Shaping a minibinder against S-adenosylmethionine decarboxylase

The starting design is a helical minibinder of 82 residues that lays its first and third helices across a beta sheet. That sheet belongs to the target, S-adenosylmethionine decarboxylase proenzyme from Nitrososphaerota. Every structure and binding outcome here is a computer prediction, with no laboratory measurement behind it.

Target sequence: MIRGLGRHIIAEFHECDAKTLKDEQLIKNLLTEAANASKSHILSSFSVNFGGEGGVSAILIIQESHISIHTWPEHNYAAVDIFTCGEKTDPVAALEVIANTLKPRFVNTMEVKRGVLTELRTREAQFY

Starting binder: NKNKPVDPNILKDAFATLAEDGFLEILSRVKDEEKRKEIERLREEHLERFERKVEEKNGKVSLGDFEDMMREYVAKLKEFLN

The two are predicted to dock like this:
């Protein structure tokens, strides 16, 4: 059961350096740095290299969610998901760490709130 | 530590995310429409297999289970790149 507020940043990294995007170990290490910057507790990491002209997929499993990246070096592009939970986590800090290494010319982002718990707020309204 | 159970909702979400990434990578390189349909079925099949693994273990799936099943999926995906 998912409870509490999560922040999910979906980010498109454009015009990154292709050599960096092909480097599986660098990408895995980058996710570790991003998770630490976001104050997330790391459980495990997994990566795969698709070989040849293909990219890298990497995911870092953190205590209540994940941080992931998939790279398309042939398009100088990376798709990044940063999903963190807990009031003290900072997914924007993770995004900044990733951007500082990949050095995109521009990044498009969208933030989605996850695990929203709706409360009915009972207020006495007075009409006069 | 890879045999320690992890919240199955975390692992299911992570599996779906990474499976989608692999699916999109292979689709970007495979143009044959019949093969693209096979790749889609492969992704769906492996998502279902992970769900069944969660059920078989009464929710006590581990990081090892996740890694083993993801590697199996990735290996099958790579077969389309011949």
């Amino acid at each position: 059961m998912i409870r509490g507020l999560g922040r999910h940043i979906i980010a498109e990294f454009h015009e990154c350096d292709a050599k960096t995007l092909k480097d599986e170990q660098l990408i895995k290490n980058l996710l570790t740095e991003a998770a630490n910057a976001s104050k997330s507790h790391i459980l495990s990491s997994f990566s795969v290299n698709f070989g040849g002209e293909g990219g890298v997929s990497a995911i870092l499993i953190i205590q209540e969610s994940h941080i992931s990246i998939h790279t398309w070096p042939e398009h100088n592009y990376a798709a990044v998901d940063i999903f963190t939970c807990g009031e003290k986590t900072d997914p924007v800090a993770a995004l900044e760490v990733i951007a500082n290494t990949l050095k995109p010319r521009f990044v498009n982002t969208m933030e989605v709130k996850r695990g929203v718990l709706t409360e009915l707020r009972t207020r006495e309204a007075q009409f006069y | 530590n890879k045999n320690k159970p992890v919240d199955p909702n975390i692992l299911k979400d992570a599996f779906a995310t990474l499976a989608e990434d692999g699916f999109l990578e292979i689709l970007s390189r495979v143009k044959d429409e019949e093969k693209r349909k096979e790749i889609e079925r492969l992704r769906e099949e492996h998502l279902e297999r992970f769900e069944r693994k969660v059920e078989e273990k009464n929710g006590k799936v581990s990081l090892g289970d996740f890694e083993d099943m993801m590697r199996e999926y990735v290996a099958k995906l790579k077969e389309f790149l011949n």

From the first helix, the binder's Leu11 and Ala14 rest on target Ile61, and Leu18 lies against target Phe46, Ser57 and Ile59. The third helix also covers the target's Ile61 and Phe46, and both helices reach a target loop at Phe50. Each mutant is compared with its parent, the best design up to that point.

The first mutant combines P8A, D21G and G22I. Pro8 has no steady target contact, Asp21 leans on target His70, and Gly22 only grazes target Phe50 and Ser57. The combination is predicted to boost binding, and it becomes the parent. Gly21 largely lets go of His70, while Ile22 settles onto target Val48 and Phe50. Covering those hydrophobic side chains is a plausible source of the gain, though no substitution is tested alone.

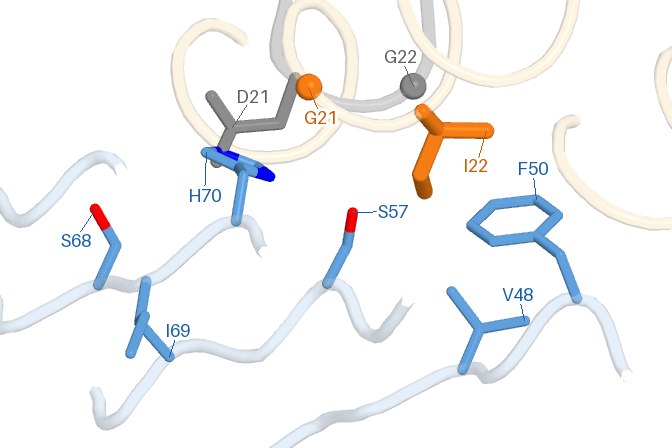
G22I and D21G near target Val48, Phe50 and His70, with old side chains in gray, new ones in orange and target residues in blue. Here and below, any dashes link polar atoms that lie close in one sampled model; the text goes by what most predictions agree on, which may be fewer bonds.

Next come L24A, E25I and K78H. Leu24 touches target Trp72. Glu25 sits on target Phe50 and hydrogen-bonds to Trp72, close to the like charge of target Glu74. Lys78 meets Phe50 and bonds to the backbone of target Asn49. Predicted binding is about unchanged, so the parent stays. Ala24 and Ile25 both touch Trp72, but the hydrogen bonds from positions 25 and 78 disappear, perhaps offsetting any relief from charge repulsion.

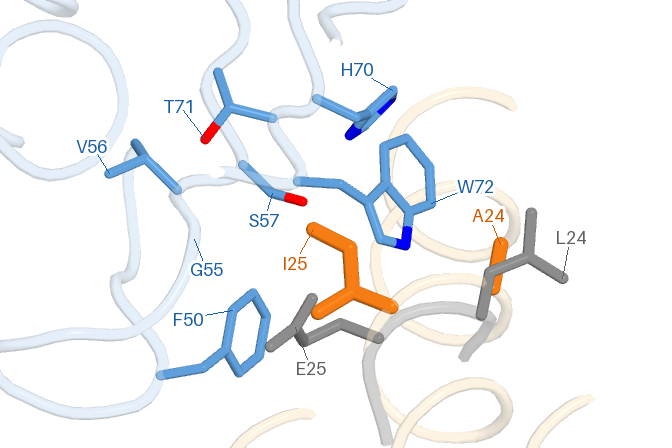
E25I and L24A beside target Phe50 and Trp72.

I10Y, L11Y and L81I replace residues that contact target Glu64 and Ser65, rest on target Ile61, and brush target Phe50, respectively. Together they are predicted to diminish binding. Tyr11 adds hydrogen bonds to the backbone of target Ile62 and Glu64, yet the binder's Ala14 loses Ile61. The larger rings may keep the helix from seating closely.

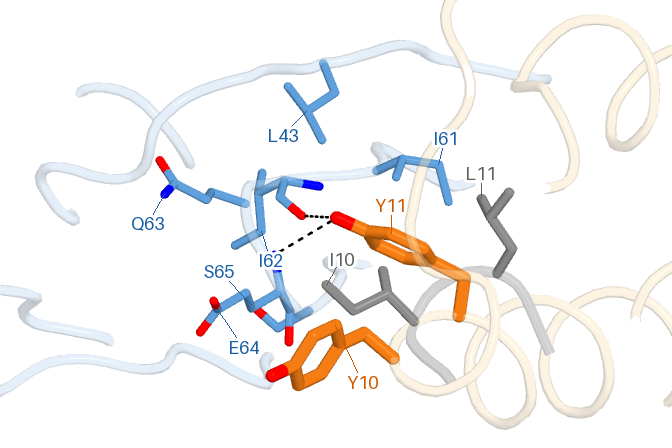
L11Y and I10Y near target Ile61, Glu64 and Ser65.

R71I changes an arginine that lies against target Phe46. Binding is predicted to hold steady, and the parent is kept. Isoleucine makes the same contact, suggesting that the arginine's charge matters little here.

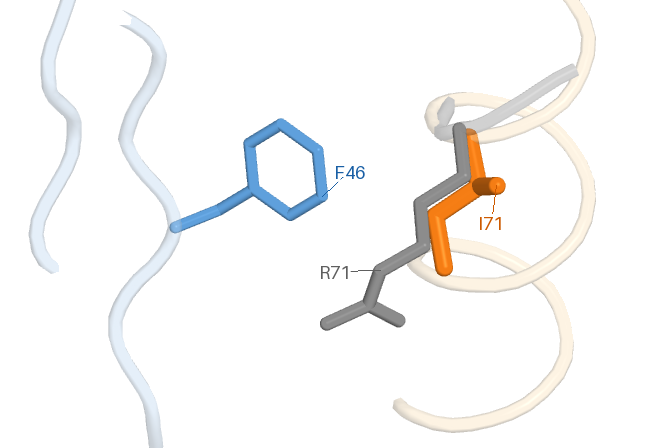
R71I next to target Phe46.

Among R41K, L63I and K76R, only Leu63 starts with steady target contacts, on Leu43, Ser44 and Ile61. This set is predicted to boost binding and is carried forward. Ile63 keeps Ser44 and Ile61 but gives up Leu43, while Lys41 and Arg76 stay off the interface. The contacts do not explain the gain.

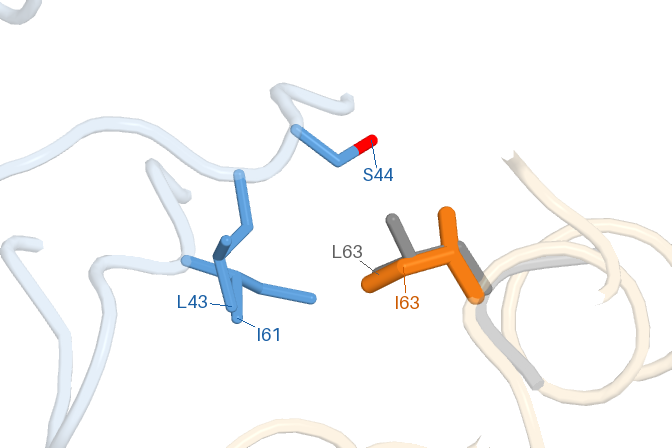
L63I among target Leu43, Ser44 and Ile61.

I63M, F66L and R71L all fall in the third helix, where Ile63 touches target Ser44, both Ile63 and Phe66 cover target Ile61, and Arg71 meets target Phe46. The prediction is diminished binding. Met63 adds target Ser45 and Leu71 retains Phe46, but Leu66 and the binder's Leu11 lose Ile61. Uncovering that hydrophobic residue may be the cost.

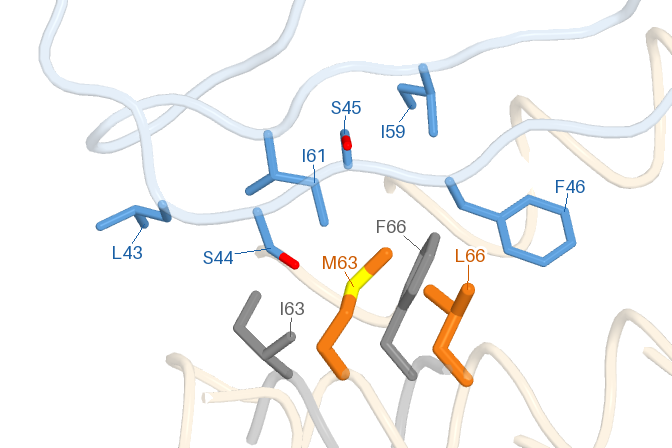
I63M and F66L near target Ser44, Ser45 and Ile61.

Another mutant pairs F66L with E25L and R29Y. In the parent, Phe66 covers target Ile61, Glu25 and Arg29 touch target Phe50, and Arg29 bonds to the target backbone at Phe50 and Gly51. These substitutions are predicted to diminish binding. Leu25 reaches target Trp72 and Tyr29 bonds to target Gly55 and Glu74, but Leu66 scarcely reaches Ile61. The shorter side chain is again a suspect, although it never appears alone.

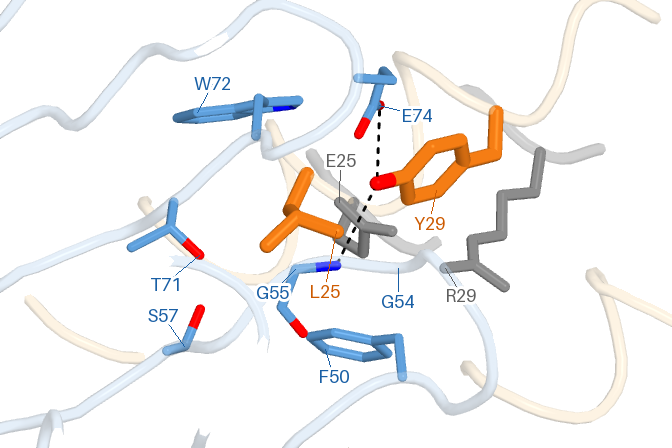
E25L and R29Y near target Phe50, Gly55, Trp72 and Glu74.

A14L, R29M and F66Q alter two residues resting on target Ile61, along with the arginine bonded to the target's Phe50 loop. Predicted binding is sharply diminished. No reliable bound arrangement emerges, so the new contacts cannot be read. Crowding at position 14, a polar group at 66 and lost hydrogen bonding at 29 could each contribute.

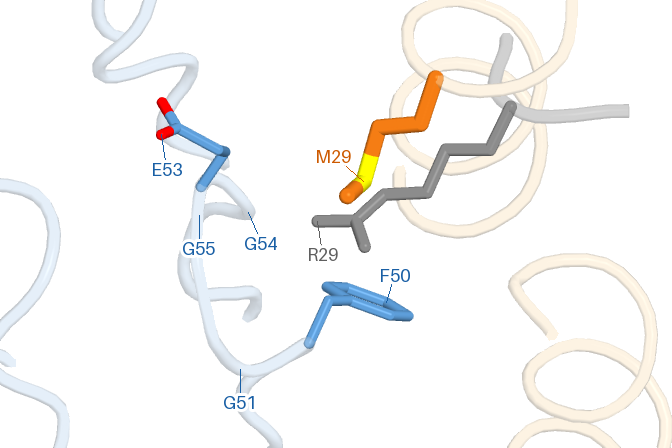
R29M by target Phe50, Gly51 and Gly54.

R71M returns to the arginine on target Phe46. It leaves predicted binding much the same and is not adopted. Methionine also lies on the ring, consistent with a site that mainly needs some hydrocarbon surface.

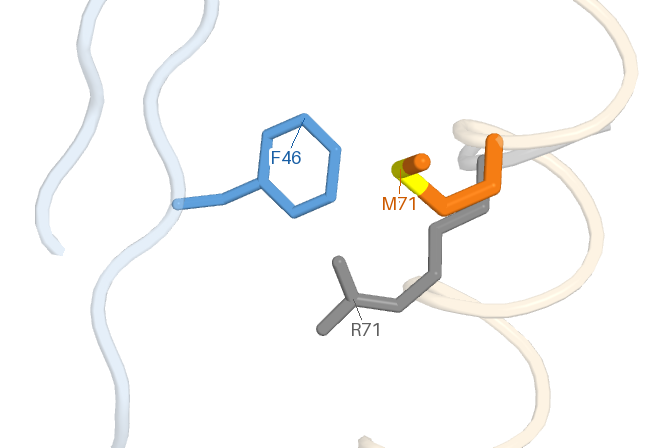
R71M next to target Phe46.

E25P replaces the glutamate that touches target Phe50 near target Glu74. On its own, it is predicted to diminish binding. Pro25 contacts Phe50 and target Trp72, so removing the charge and adding packing is not enough. Proline lacks a backbone NH and probably strains the helix.

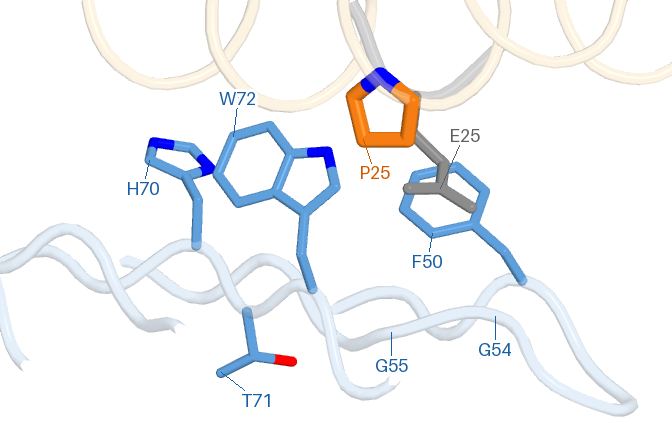
E25P between target Phe50 and Trp72.

A14W puts tryptophan where a methyl group meets target Ile61. The substitution is predicted to diminish binding greatly. Trp14 still touches Ile61 and bonds to the backbone of target Ser65, but the binder's Val6, Leu11 and Leu18 lose target Leu43, Ile61 and Ser57, respectively. The bulky ring likely props the helix off the sheet.

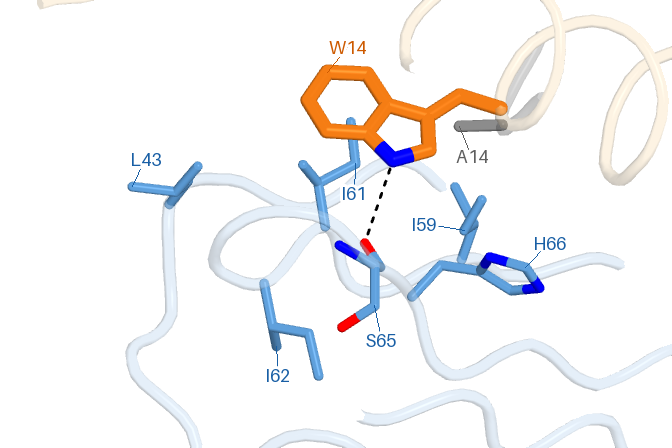
A14W near target Ile61 and Ser65.

The following mutant carries V6L, A14M and L18V. Val6 touches target Leu43, Ala14 touches target Ile61, and Leu18 spans target Phe46 and Ser57 through Ile59. Here binding is predicted to diminish steeply. Met14 reaches target His66, but Leu11 loses Ile61, Leu6 only skims the target, and Val18 retains just Ile59. Too much bulk at 14 fits the earlier results, and too little at 18 may compound it.

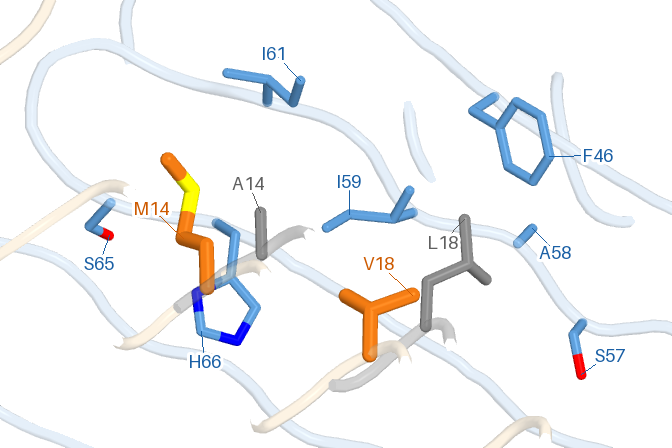
L18V and A14M over target Phe46, Ile59, Ile61 and His66.

L18M, G21A and I63V change that broadly packed leucine, a glycine hovering near target His70, and the isoleucine on target Ser44 and Ile61. With predicted binding roughly level, the parent stands. Met18 preserves the leucine's contacts, Ala21 gains His70 and Val63 loses Ile61. Methionine appears long enough to fill leucine's place.

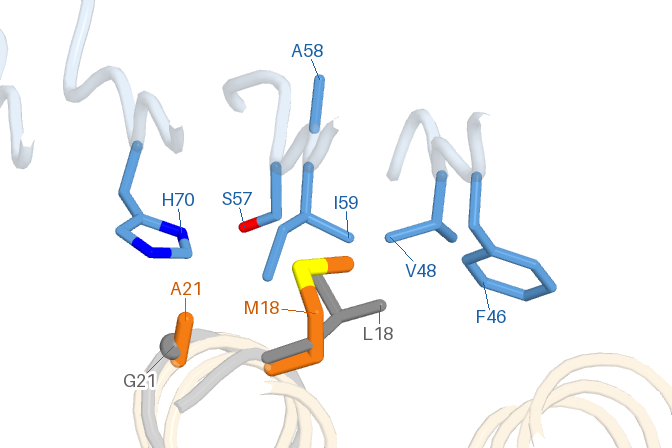
L18M and G21A near target Phe46, Ile59 and His70.

In I10W, L11F and V74S, the outgoing residues contact the target at Glu64 and Ser65, at Ile61, and at Val48, respectively. The trio is predicted to diminish binding. Trp10 spreads onto target Leu43 and Gln63, and Phe11 and Ser74 keep their partners, but Ala14 leaves Ile61 and the binder's Asp13 loses its hydrogen bond to target His66. As with the tyrosines, aromatic bulk may displace this end of the helix.

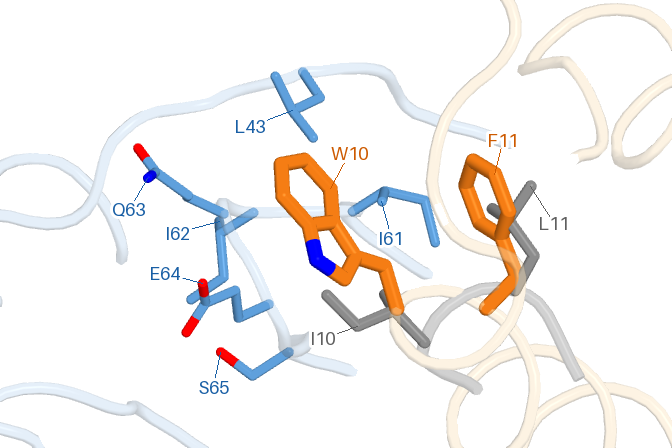
I10W and L11F near target Leu43, Ile61 and Glu64.

V6I, I10Y and T17L replace the valine on target Leu43, the isoleucine on target Glu64 and Ser65, and a threonine lightly touching target His66, Ser68 and Asp81. Diminished binding is the predicted result. Leu17 packs against His66 and Asp81, but Ile6 loses steady contact and Ala14 slips off target Ile61. That slip accompanies each aromatic residue tried at position 10, hinting at a shared cause.

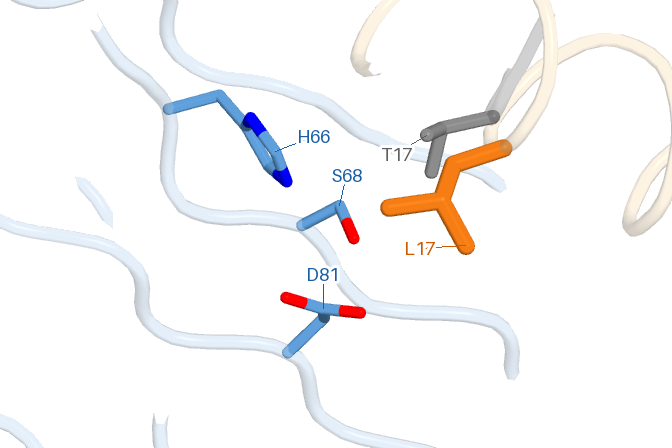
T17L beside target His66, Ser68 and Asp81.

E25Q swaps acid for amide at the residue lying on target Phe50 near target Glu74. This is predicted to boost binding, making it the new parent. Gln25 packs against Phe50 and target Trp72, and hydrogen-bonds to target Ser57 and the backbone of target Val56 and Thr71. Nearby, the binder's Leu24 and Ser28 engage Trp72, and Arg29 forms a salt bridge with Glu74. Glutamine probably succeeds by removing repulsion while offering hydrogen bonds that isoleucine, leucine and proline side chains cannot.

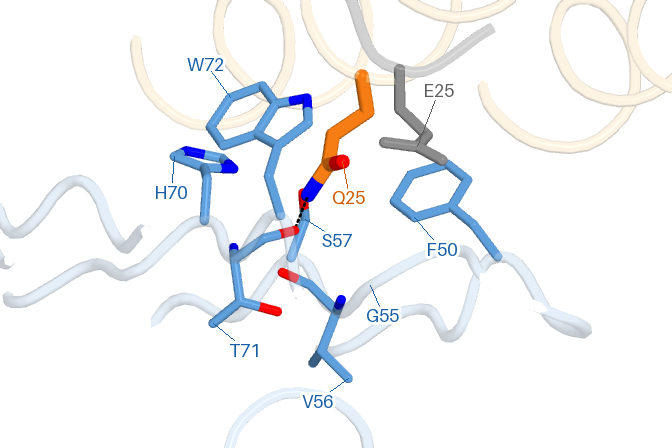
E25Q among target Phe50, Val56, Ser57, Thr71 and Trp72.

Q25R, I26L and S28G change that glutamine, an isoleucine on target Phe50, and the serine bonded to target Trp72. The mutant is predicted to diminish binding. Leu26 keeps Phe50 and Arg25 keeps the bond to target Thr71, but the bonds to target Val56 and Ser57 vanish, as do Ser28's bond and Arg29's salt bridge. Arginine may fit this polar site poorly, and glycine may loosen the helix.

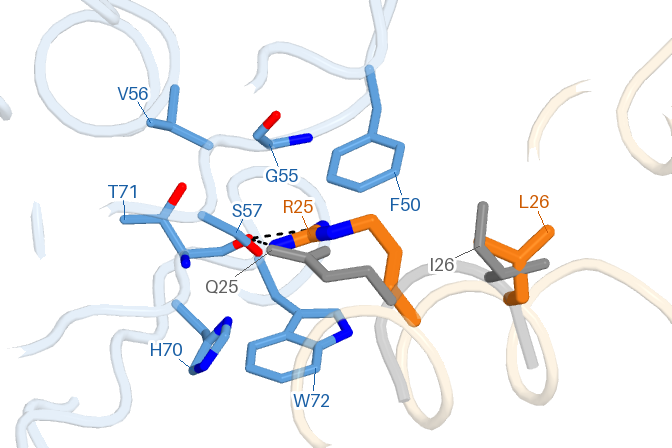
Q25R and I26L near target Phe50, Ser57, Thr71 and Trp72.

The best design is therefore the E25Q mutant, which also carries P8A, D21G, G22I, R41K, L63I and K76R. It is predicted to bind far better than the starting design, with a confidently modelled interface.

Final binder: NKNKPVDANILKDAFATLAEGIFLQILSRVKDEEKRKEIEKLREEHLERFERKVEEKNGKVSIGDFEDMMREYVARLKEFLN

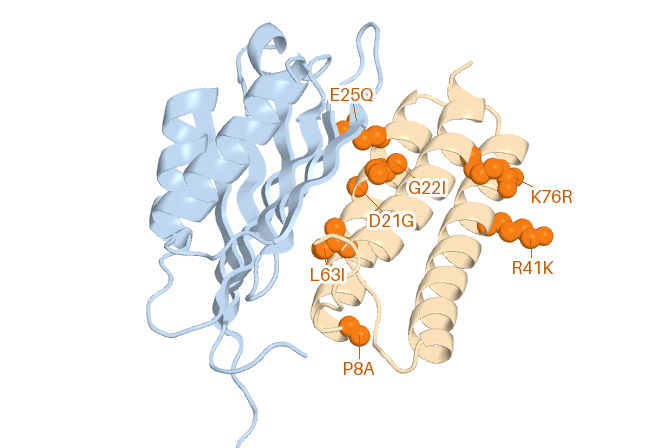
The final complex, with the target in pale blue, the binder in pale orange and side chains that differ from the start as orange spheres.

The predictions favor close hydrophobic cover of the target's sheet. Around target Ile61, that means a small alanine at binder position 14, flanked by Leu11, Ile63 and Phe66. Position 18 suits leucine or methionine over target Phe46 and Ile59, and Ile22 covers target Val48 and Phe50. Position 71 tolerates arginine, isoleucine or methionine. Near target Trp72 and Glu74, the preference is for a neutral, hydrogen-bonding glutamine at 25, supported by Ser28 and Arg29. The clearest things to avoid are bulk at 14 and proline at 25. Aromatic residues at 10 and 11, valine at 18 and replacements for Phe66 also look unfavorable, though they appear only alongside other substitutions.